Researcher: An aspartate sits near the end of a helix in our target, ribose-5-phosphate isomerase B, beside a loop leading into a strand. We have an 84-residue minibinder for this site.

Target sequence: MMKIGMACDHGAYTYKEEIKQMLIDEGHEVVDCGCHDTNSVDYPDMAKACADLVANKEVDKGIVMCGTGIGISIAANKVKGIRCALCTDVTMARLTREHNDANMLSMGQRTTGIETCKDIVHTFLNTPFSEGERHKGRIAKISAIEDAQ

Starting binder: NLAPPGPHVYRLDPRFLANPEAYAIYRRLRAARSGAERAELYRQFKALSPESRRILRRALRKVGYGRPGASPDAEDGDEALFQQ

Backbone model:
């Protein structure tokens, strides 16, 4: 069982709700930051709400969605301590966990089918970081870029 | 101008998660895509202990399975849980 933060804009509301229910059914705790209906919202606000939970260690991982997953991932990555990976397939989900220690996943409702999204989520949540020293070193460089801002 | 509602927390009842027989049927029914799958799960439900049936019935009704107003005591009321 994990604690999972979730957020989306209105363009991914349907997929976010279906993935949320899947994770609840699988015994996870979901903290749903929104959106909570199909009314228009600004994806940076949603990204920040979820990313803050991840950065503050209130949840174990975050999942964010918009139409393409691109904008919301860009916004989430502005939050200190966040490594949000936009994934369009399970290979990306596995490798970003193994190599990048990504703590957030981004996907697009308009660009990736729901069954693929579910597989990406399962792969992302179930793949541990490899703990390789080269990968740790590169992650430290990512953090150094962020700290210099 | 209404602010968006804050985060909402969702999880299944821990006591339900700790009942492996009921939880296994719950997960499979939530993922079921055919009437044949649902019919098999109904047969497995009927083989559960009375306690496990009660726990699963409660969990399924909470997420919208079954007919509104159906008696929780009736066997044919239980069958409706597996016809969605």
């Amino acid at each position: 069982m994990m604690k999972i933060g979730m957020a989306c804009d209105h363009g991914a509301y349907t997929y976010k709700e279906e993935i949320k229910q899947m994770l609840i059914d699988e015994g996870h705790e979901v903290v749903d930051c929104g959106c909570h209906d199909t009314n228009s919202v600004d994806y940076p606000d949603m990204a920040k709400a979820c990313a803050d939970l991840v950065a503050n260690k209130e949840v174990d991982k975050g999942i964010v969605m918009c139409g393409t997953g691109i904008g919301i991932s860009i916004a989430a990555n502005k939050v200190k301590g966040i490594r949000c990976a936009l994934c369009t397939d399970v290979t990306m989900a596995r490798l970003t966990r193994e190599h990048n220690d990504a703590n957030m996943l981004s996907m697009g409702q308009r660009t990736t089918g729901i069954e693929t999204c579910k597989d990406i989520v399962h792969t992302f949540l179930n793949t541990p970081f490899s703990e390789g020293e080269r990968h740790k070193g590169r992650i430290a460089k990512i953090s150094a870029i962020e700290d210099a801002q | 101008n209404l602010a968006p509602p804050g985060p909402h927390v969702y999880r299944l009842d821990p006591r339900f998660l700790a009942n492996p027989e009921a939880y296994a049927i719950y997960r499979r029914l939530r993922a079921a895509r055919s009437g044949a799958e649902r019919a098999e799960l109904y047969r497995q439900f009927k083989a559960l202990s009375p306690e496990s049936r009660r726990i699963l019935r409660r969990a399924l009704r909470k997420v919208g399975y079954g007919r509104p107003g159906a008696s929780p005591d009736a066997e044919d009321g239980d069958e409706a849980l597996f016809q969605q």

How does the binder meet that aspartate, D25?

Modeller: Binder L12, Y26 and R30 surround it, while a short binder strand pairs with the target's strand at V30 and D32. Every structure and binding outcome here comes from a prediction model, with nothing measured. Each design is compared with the parent, the best design so far.

Researcher: Take R11E. Binder R11 lies just past the strand, resting against target E29 and forming a salt bridge with it.

Modeller: That design is far inferior by the score, and the model cannot place it with confidence. Reversing the charge probably turns an attraction to E29 into repulsion.

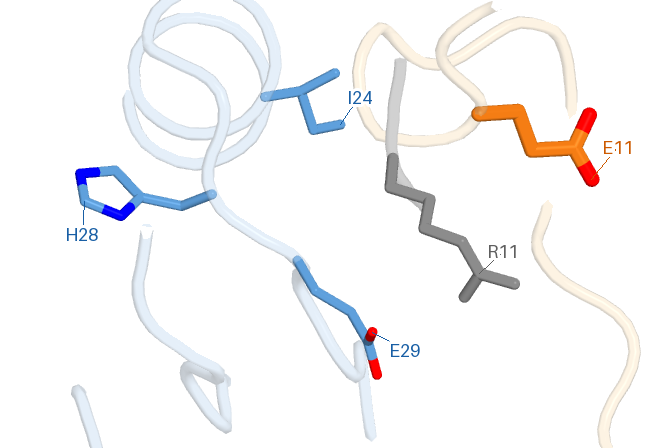
R11E laid onto the parent's pose near target I24, H28 and E29, with the old side chain gray, the new one orange and target residues blue. In every panel, a dashed line is a polar contact in that particular model; some don't hold up in repeat predictions, and the text doesn't count them.

Researcher: What about V9F? This valine, in the binder's strand, also leans on target E29.

Modeller: It too is far inferior, with no reliable binding position. Valine's compact, branched side chain suits a strand, and a phenyl ring may be awkward where the two strands meet.

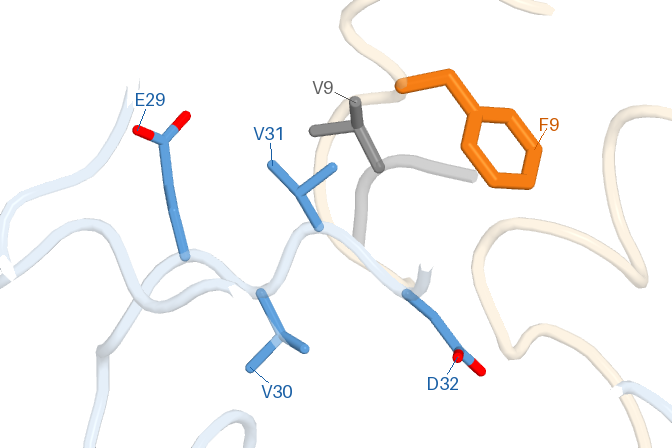
V9F with target E29, V30, V31 and D32.

Researcher: G6K changes the loop before the binder's strand, where the glycine's backbone hydrogen-bonds to target H36.

Modeller: By the score it is superior, and it becomes the parent. The lysine only grazes H36, and binder Y23 loses its hydrogen bond to the backbone of target G27, so the contacts don't explain the gain.

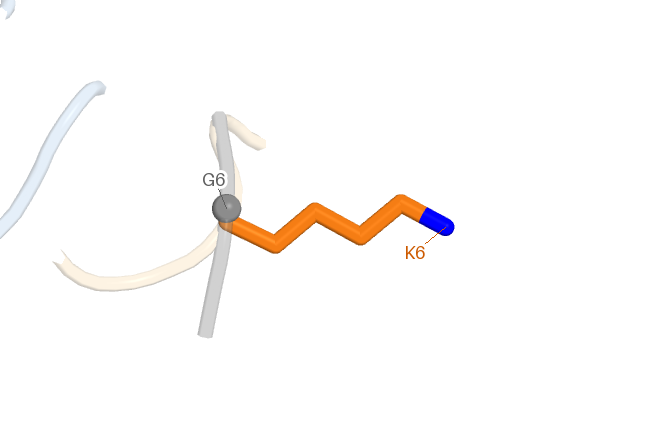
G6K, with no target residue close enough to be drawn.

Researcher: Next is P7A/L12V/Y26H. In the binder's loops, P7 touches target V31 and C33, and L12 covers target I24 and D25. Y26, in its second helix, lies against D25 and hydrogen-bonds to it.

Modeller: The combination is far inferior, and its placement is uncertain. Each new side chain is smaller, so the interface may lose packing in several places, but no single substitution can be blamed.

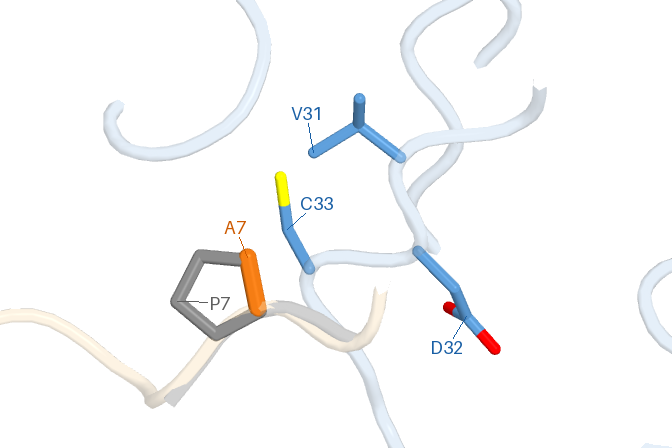
P7A with target V31, D32 and C33.

Researcher: And Y26D alone, replacing that tyrosine against target D25?

Modeller: The score rates it far inferior, and no convincing complex emerges. Aspartate lacks the ring and the donor hydroxyl, and probably brings unwelcome negative charge toward D25.

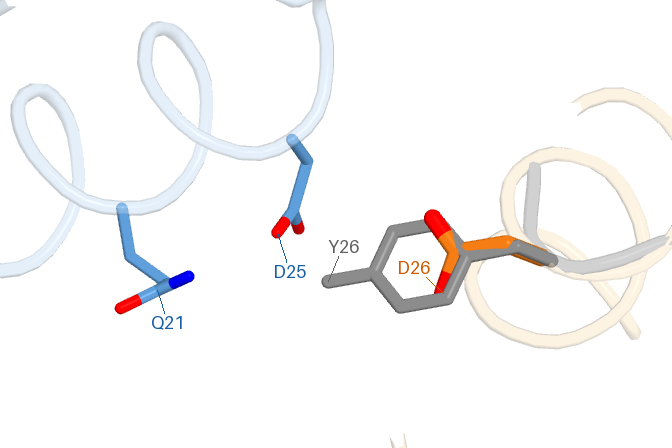
Y26D laid onto the parent's pose near target Q21 and D25.

Researcher: Y10F removes a hydroxyl in the binder's strand. Y10 nestles against target K20, I24 and D32, and pairs backbone to backbone with target V30.

Modeller: Small as the change is, the design is far inferior and cannot be docked reliably. The hydroxyl may suit the charged surroundings of K20 and D32. No hydrogen bond from it is identified, however, so that is an inference.

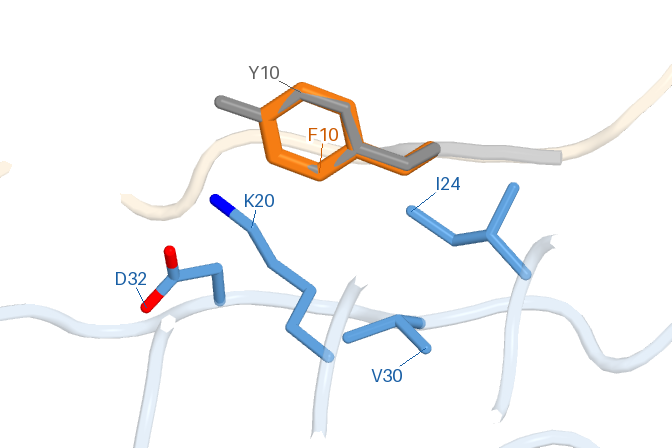
Y10F with target K20, I24, V30 and D32.

Researcher: Consider K6G/Y23W/A74D. Binder K6 brushes target H36, and Y23, in the second helix, hydrogen-bonds to the backbone of target D25 and E26. A74, in a binder loop, has no lasting contact.

Modeller: This one is far inferior by the score, without a dependable pose. It undoes the earlier lysine gain, removes Y23's hydroxyl and adds a negative charge. Their separate costs are unknown.

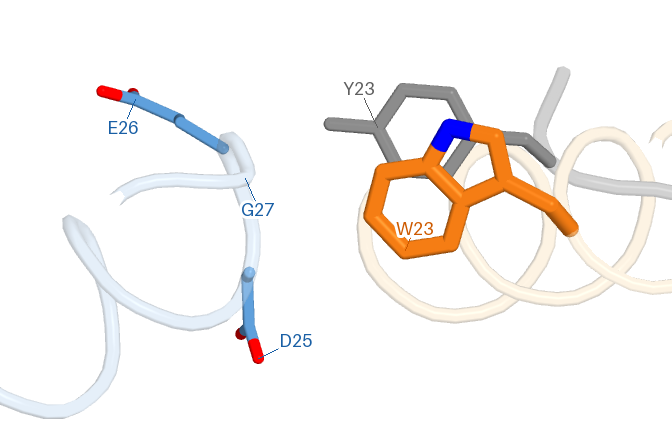
Y23W with target D25, E26 and G27.

Researcher: How about H8E/Y23R? Binder H8 pairs its strand backbone with target D32 and rests on H36, while Y23 holds the target backbone at D25 and E26.

Modeller: The pair is far inferior, and the model is unsure where it sits. Glutamate could be repelled by D32, and a flexible arginine may not reproduce tyrosine's geometry. Either or both could be responsible.

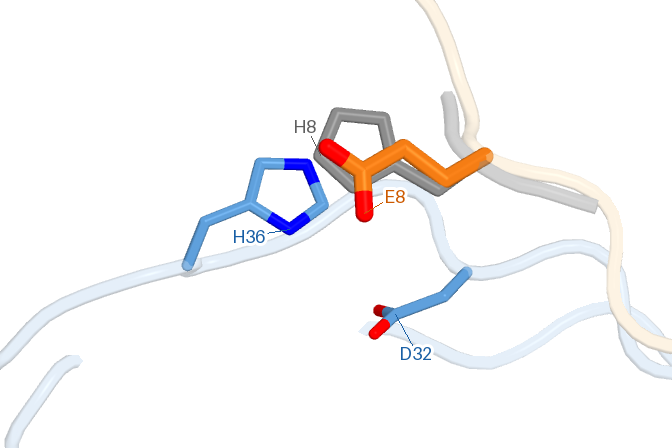
H8E with target D32 and H36.

Researcher: V9F comes up again, now in the parent carrying K6, where binder V9 touches target V31 as well as E29.

Modeller: Again the score finds it far inferior, with no trustworthy placement. The same result in both backgrounds supports the idea that this position suits a compact side chain.

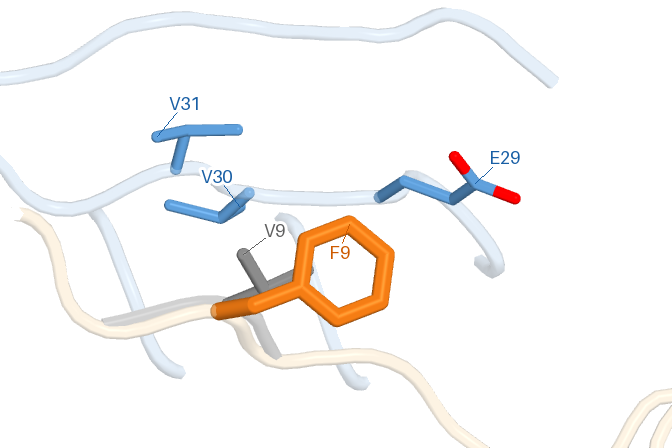
V9F with target E29, V30 and V31.

Researcher: Y10W puts a larger ring where the binder's tyrosine meets target K20, I24 and D32.

Modeller: It is far inferior, and the complex is left uncertain. With phenylalanine also faring badly, an aromatic ring alone seems insufficient. Tryptophan has a different outline and holds its polar group elsewhere.

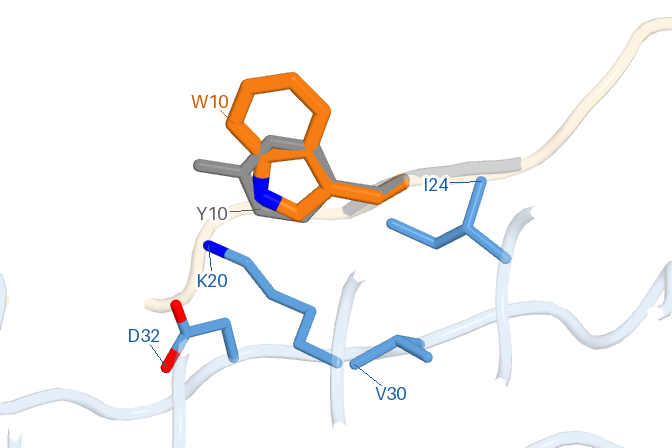
Y10W with target K20, I24, V30 and D32.

Researcher: Then Y10G/L12P/Y26F. That alters the binder's tyrosine on target K20, I24 and D32, its leucine on I24 and D25, and its tyrosine bonded to D25.

Modeller: The design is inferior by the score, though less severely than the single substitutions at position 10 so far. The binder shifts. G10 keeps the backbone bond to target V30, P12 moves onto target G27, H28 and E29, and F26 lies against target E26.

Binder R30 gains a salt bridge to target E26, and binder L17 reaches target M1. Meanwhile binder V9 leaves target V31, Y23 loses its bond to D25's backbone, and binder R27 leaves target E26. Strand pairing can apparently survive without Y10's side chain in this altered arrangement, but the new contacts seem a poor exchange for those around I24 and D25.

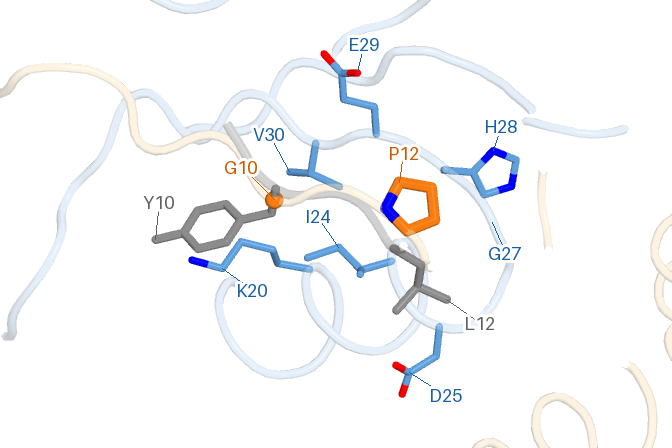
Y10G and L12P with target K20, I24, D25, G27, H28, E29 and V30.

Researcher: Y10M offers a flexible side chain in place of the binder's ring against target K20, I24 and D32. How does it fare?

Modeller: It is far inferior, with no credible docking. Methionine is hydrophobic but has neither the flat ring nor the hydroxyl. The parent's arrangement appears to favor having both.

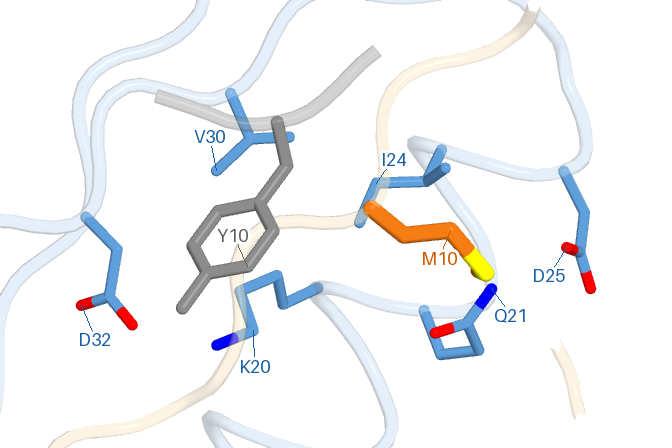
Y10M laid onto the parent's pose near target K20, Q21, I24, D25, V30 and D32.

Researcher: Y26E tries a longer acid at the binder position that packs against and bonds to target D25.

Modeller: Like Y26D, it is far inferior by the score and has no settled position. Extra reach probably cannot make up for setting one carboxylate near another and losing the tyrosine's contacts.

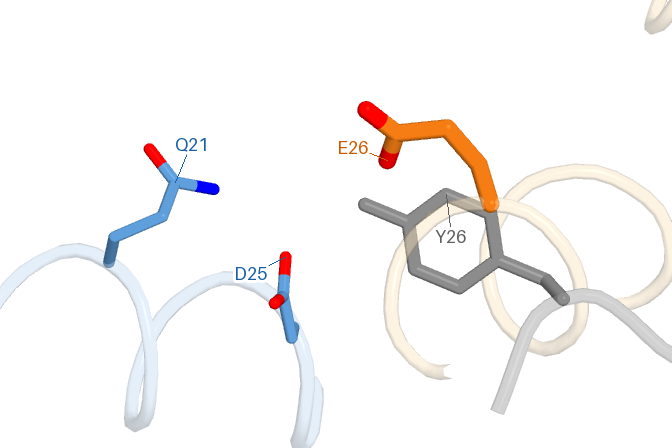
Y26E laid onto the parent's pose near target Q21 and D25.

Researcher: What of L2E/K6Y/R30K? Binder L2, near the N-terminus, has no regular partner, and K6 skims target H36. R30, in the second helix, lies against target D25 and forms a salt bridge with it.

Modeller: Together they are far inferior, leaving the binding mode in doubt. Lysine keeps the charge at position 30 but lacks arginine's broad hydrogen-bonding group. That may matter, although losing K6 or adding a glutamate could also explain the result.

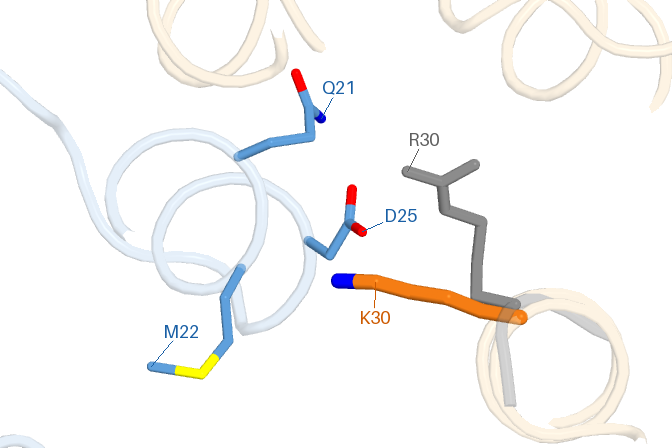
R30K laid onto the parent's pose near target Q21, M22 and D25.

Researcher: Now H8K/V63K. Binder H8 pairs with target D32 and rests on H36. V63, in the binder's fourth helix, makes only glancing contact with target Q21.

Modeller: This design is superior by the score and becomes the parent. K8 preserves both the backbone pairing and the H36 contact. K63 hydrogen-bonds to Q21 and forms a salt bridge with target D25. Those new bonds are a plausible reason, and added positive charge may suit this acidic surface, but neither substitution is tested alone.

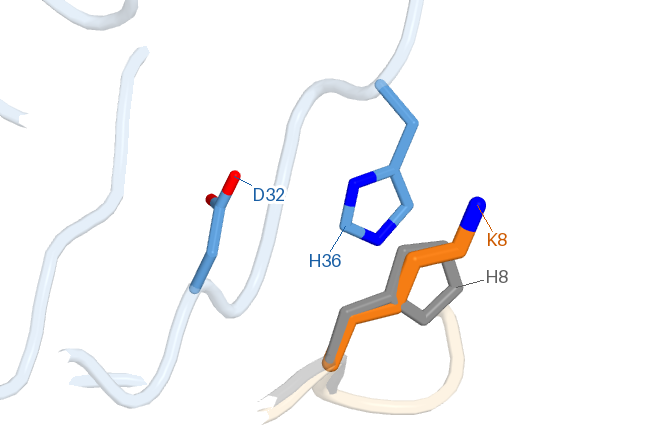
H8K with target D32 and H36.

Researcher: P7Y puts a ring in the binder's loop, where the proline now touches target C33.

Modeller: It is about level by the score, so the parent stays. Y7 contacts target V31 as well as C33. Binder L2 reaches target K48, and binder P5 trades target M46 for A49. The tyrosine seems to be accommodated, but these contacts bring no clear predicted benefit.

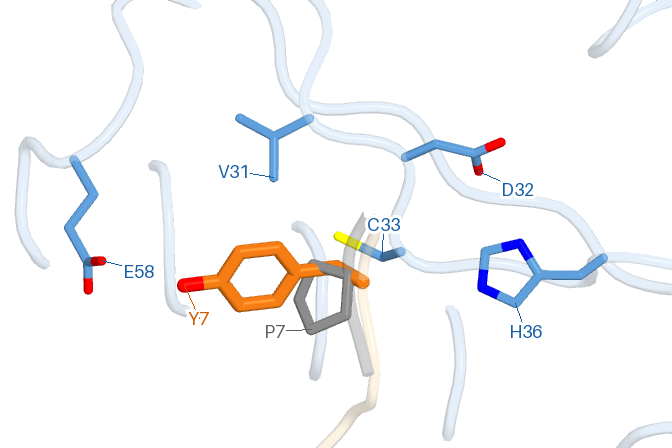
P7Y with target V31, D32, C33, H36 and E58.

Researcher: And N1Q/P7Y/F16L? Binder P7 sits on target C33 as before. Neither N1, at the binder's terminus, nor F16, in its first helix, keeps a steady contact.

Modeller: The score rates it superior, making it the new parent. Y7 now spreads over target V31, C33, A49 and L53 and hydrogen-bonds to the backbone of A49. Binder P5 again moves from target M46 to A49. Q1 and L16 still have no steady partners. Since P7Y alone makes little difference, one or both may help indirectly, perhaps by changing how the loop sits, but the contacts don't show how.

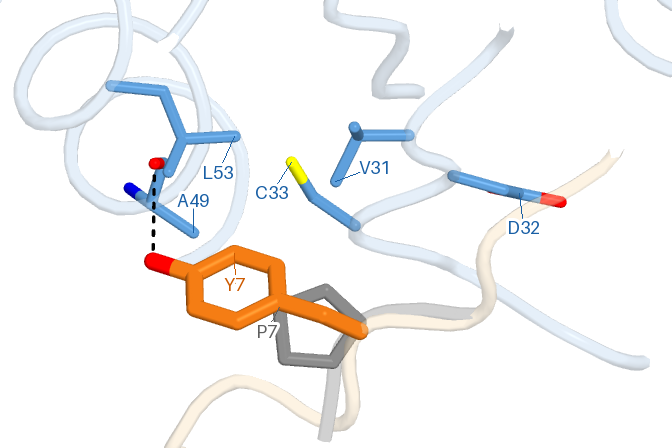
P7Y with target V31, D32, C33, A49 and L53.

Researcher: Which design is best overall?

Modeller: That one, carrying N1Q/G6K/P7Y/H8K/F16L/V63K relative to the start. It is far superior to the starting binder by the score, and its interface is predicted with confidence.

Final binder: QLAPPKYKVYRLDPRLLANPEAYAIYRRLRAARSGAERAELYRQFKALSPESRRILRRALRKKGYGRPGASPDAEDGDEALFQQ

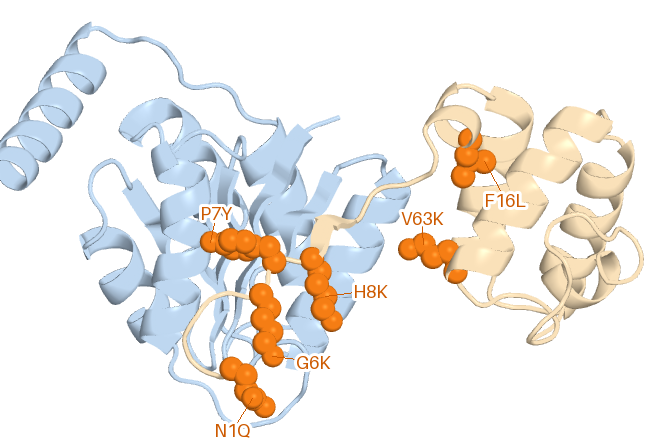
The whole final complex, with the target pale blue, the binder pale orange and side chains that differ from the start as orange spheres.

Researcher: What does this target want from a binder?

Modeller: The predictions favor a short strand whose backbone pairs with target D32 and V30 through binder positions 8 and 10. Along it, they prefer compact valine at 9 and tyrosine at 10, set against target K20, I24 and D32. Just beyond, they favor arginine at 11 opposite target E29.

Around target D25, they favor hydrogen-bond donors and positive charge: binder Y23 for its backbone, and Y26, R30 and K63 for its side chain, with L12 packing beside it and I24. In the best design, the binder also has lysines at 6 and 8 near target H36, and a tyrosine at 7 reaching the hydrophobic patch of target V31, C33, A49 and L53. The evidence for binder positions 8, 12, 23, 30 and 63, and for a benefit at 7, comes from combined substitutions and is less certain.

The predictions argue against acids facing target D25 or E29, a bulky ring at binder position 9, and replacing Y10, even with a close relative.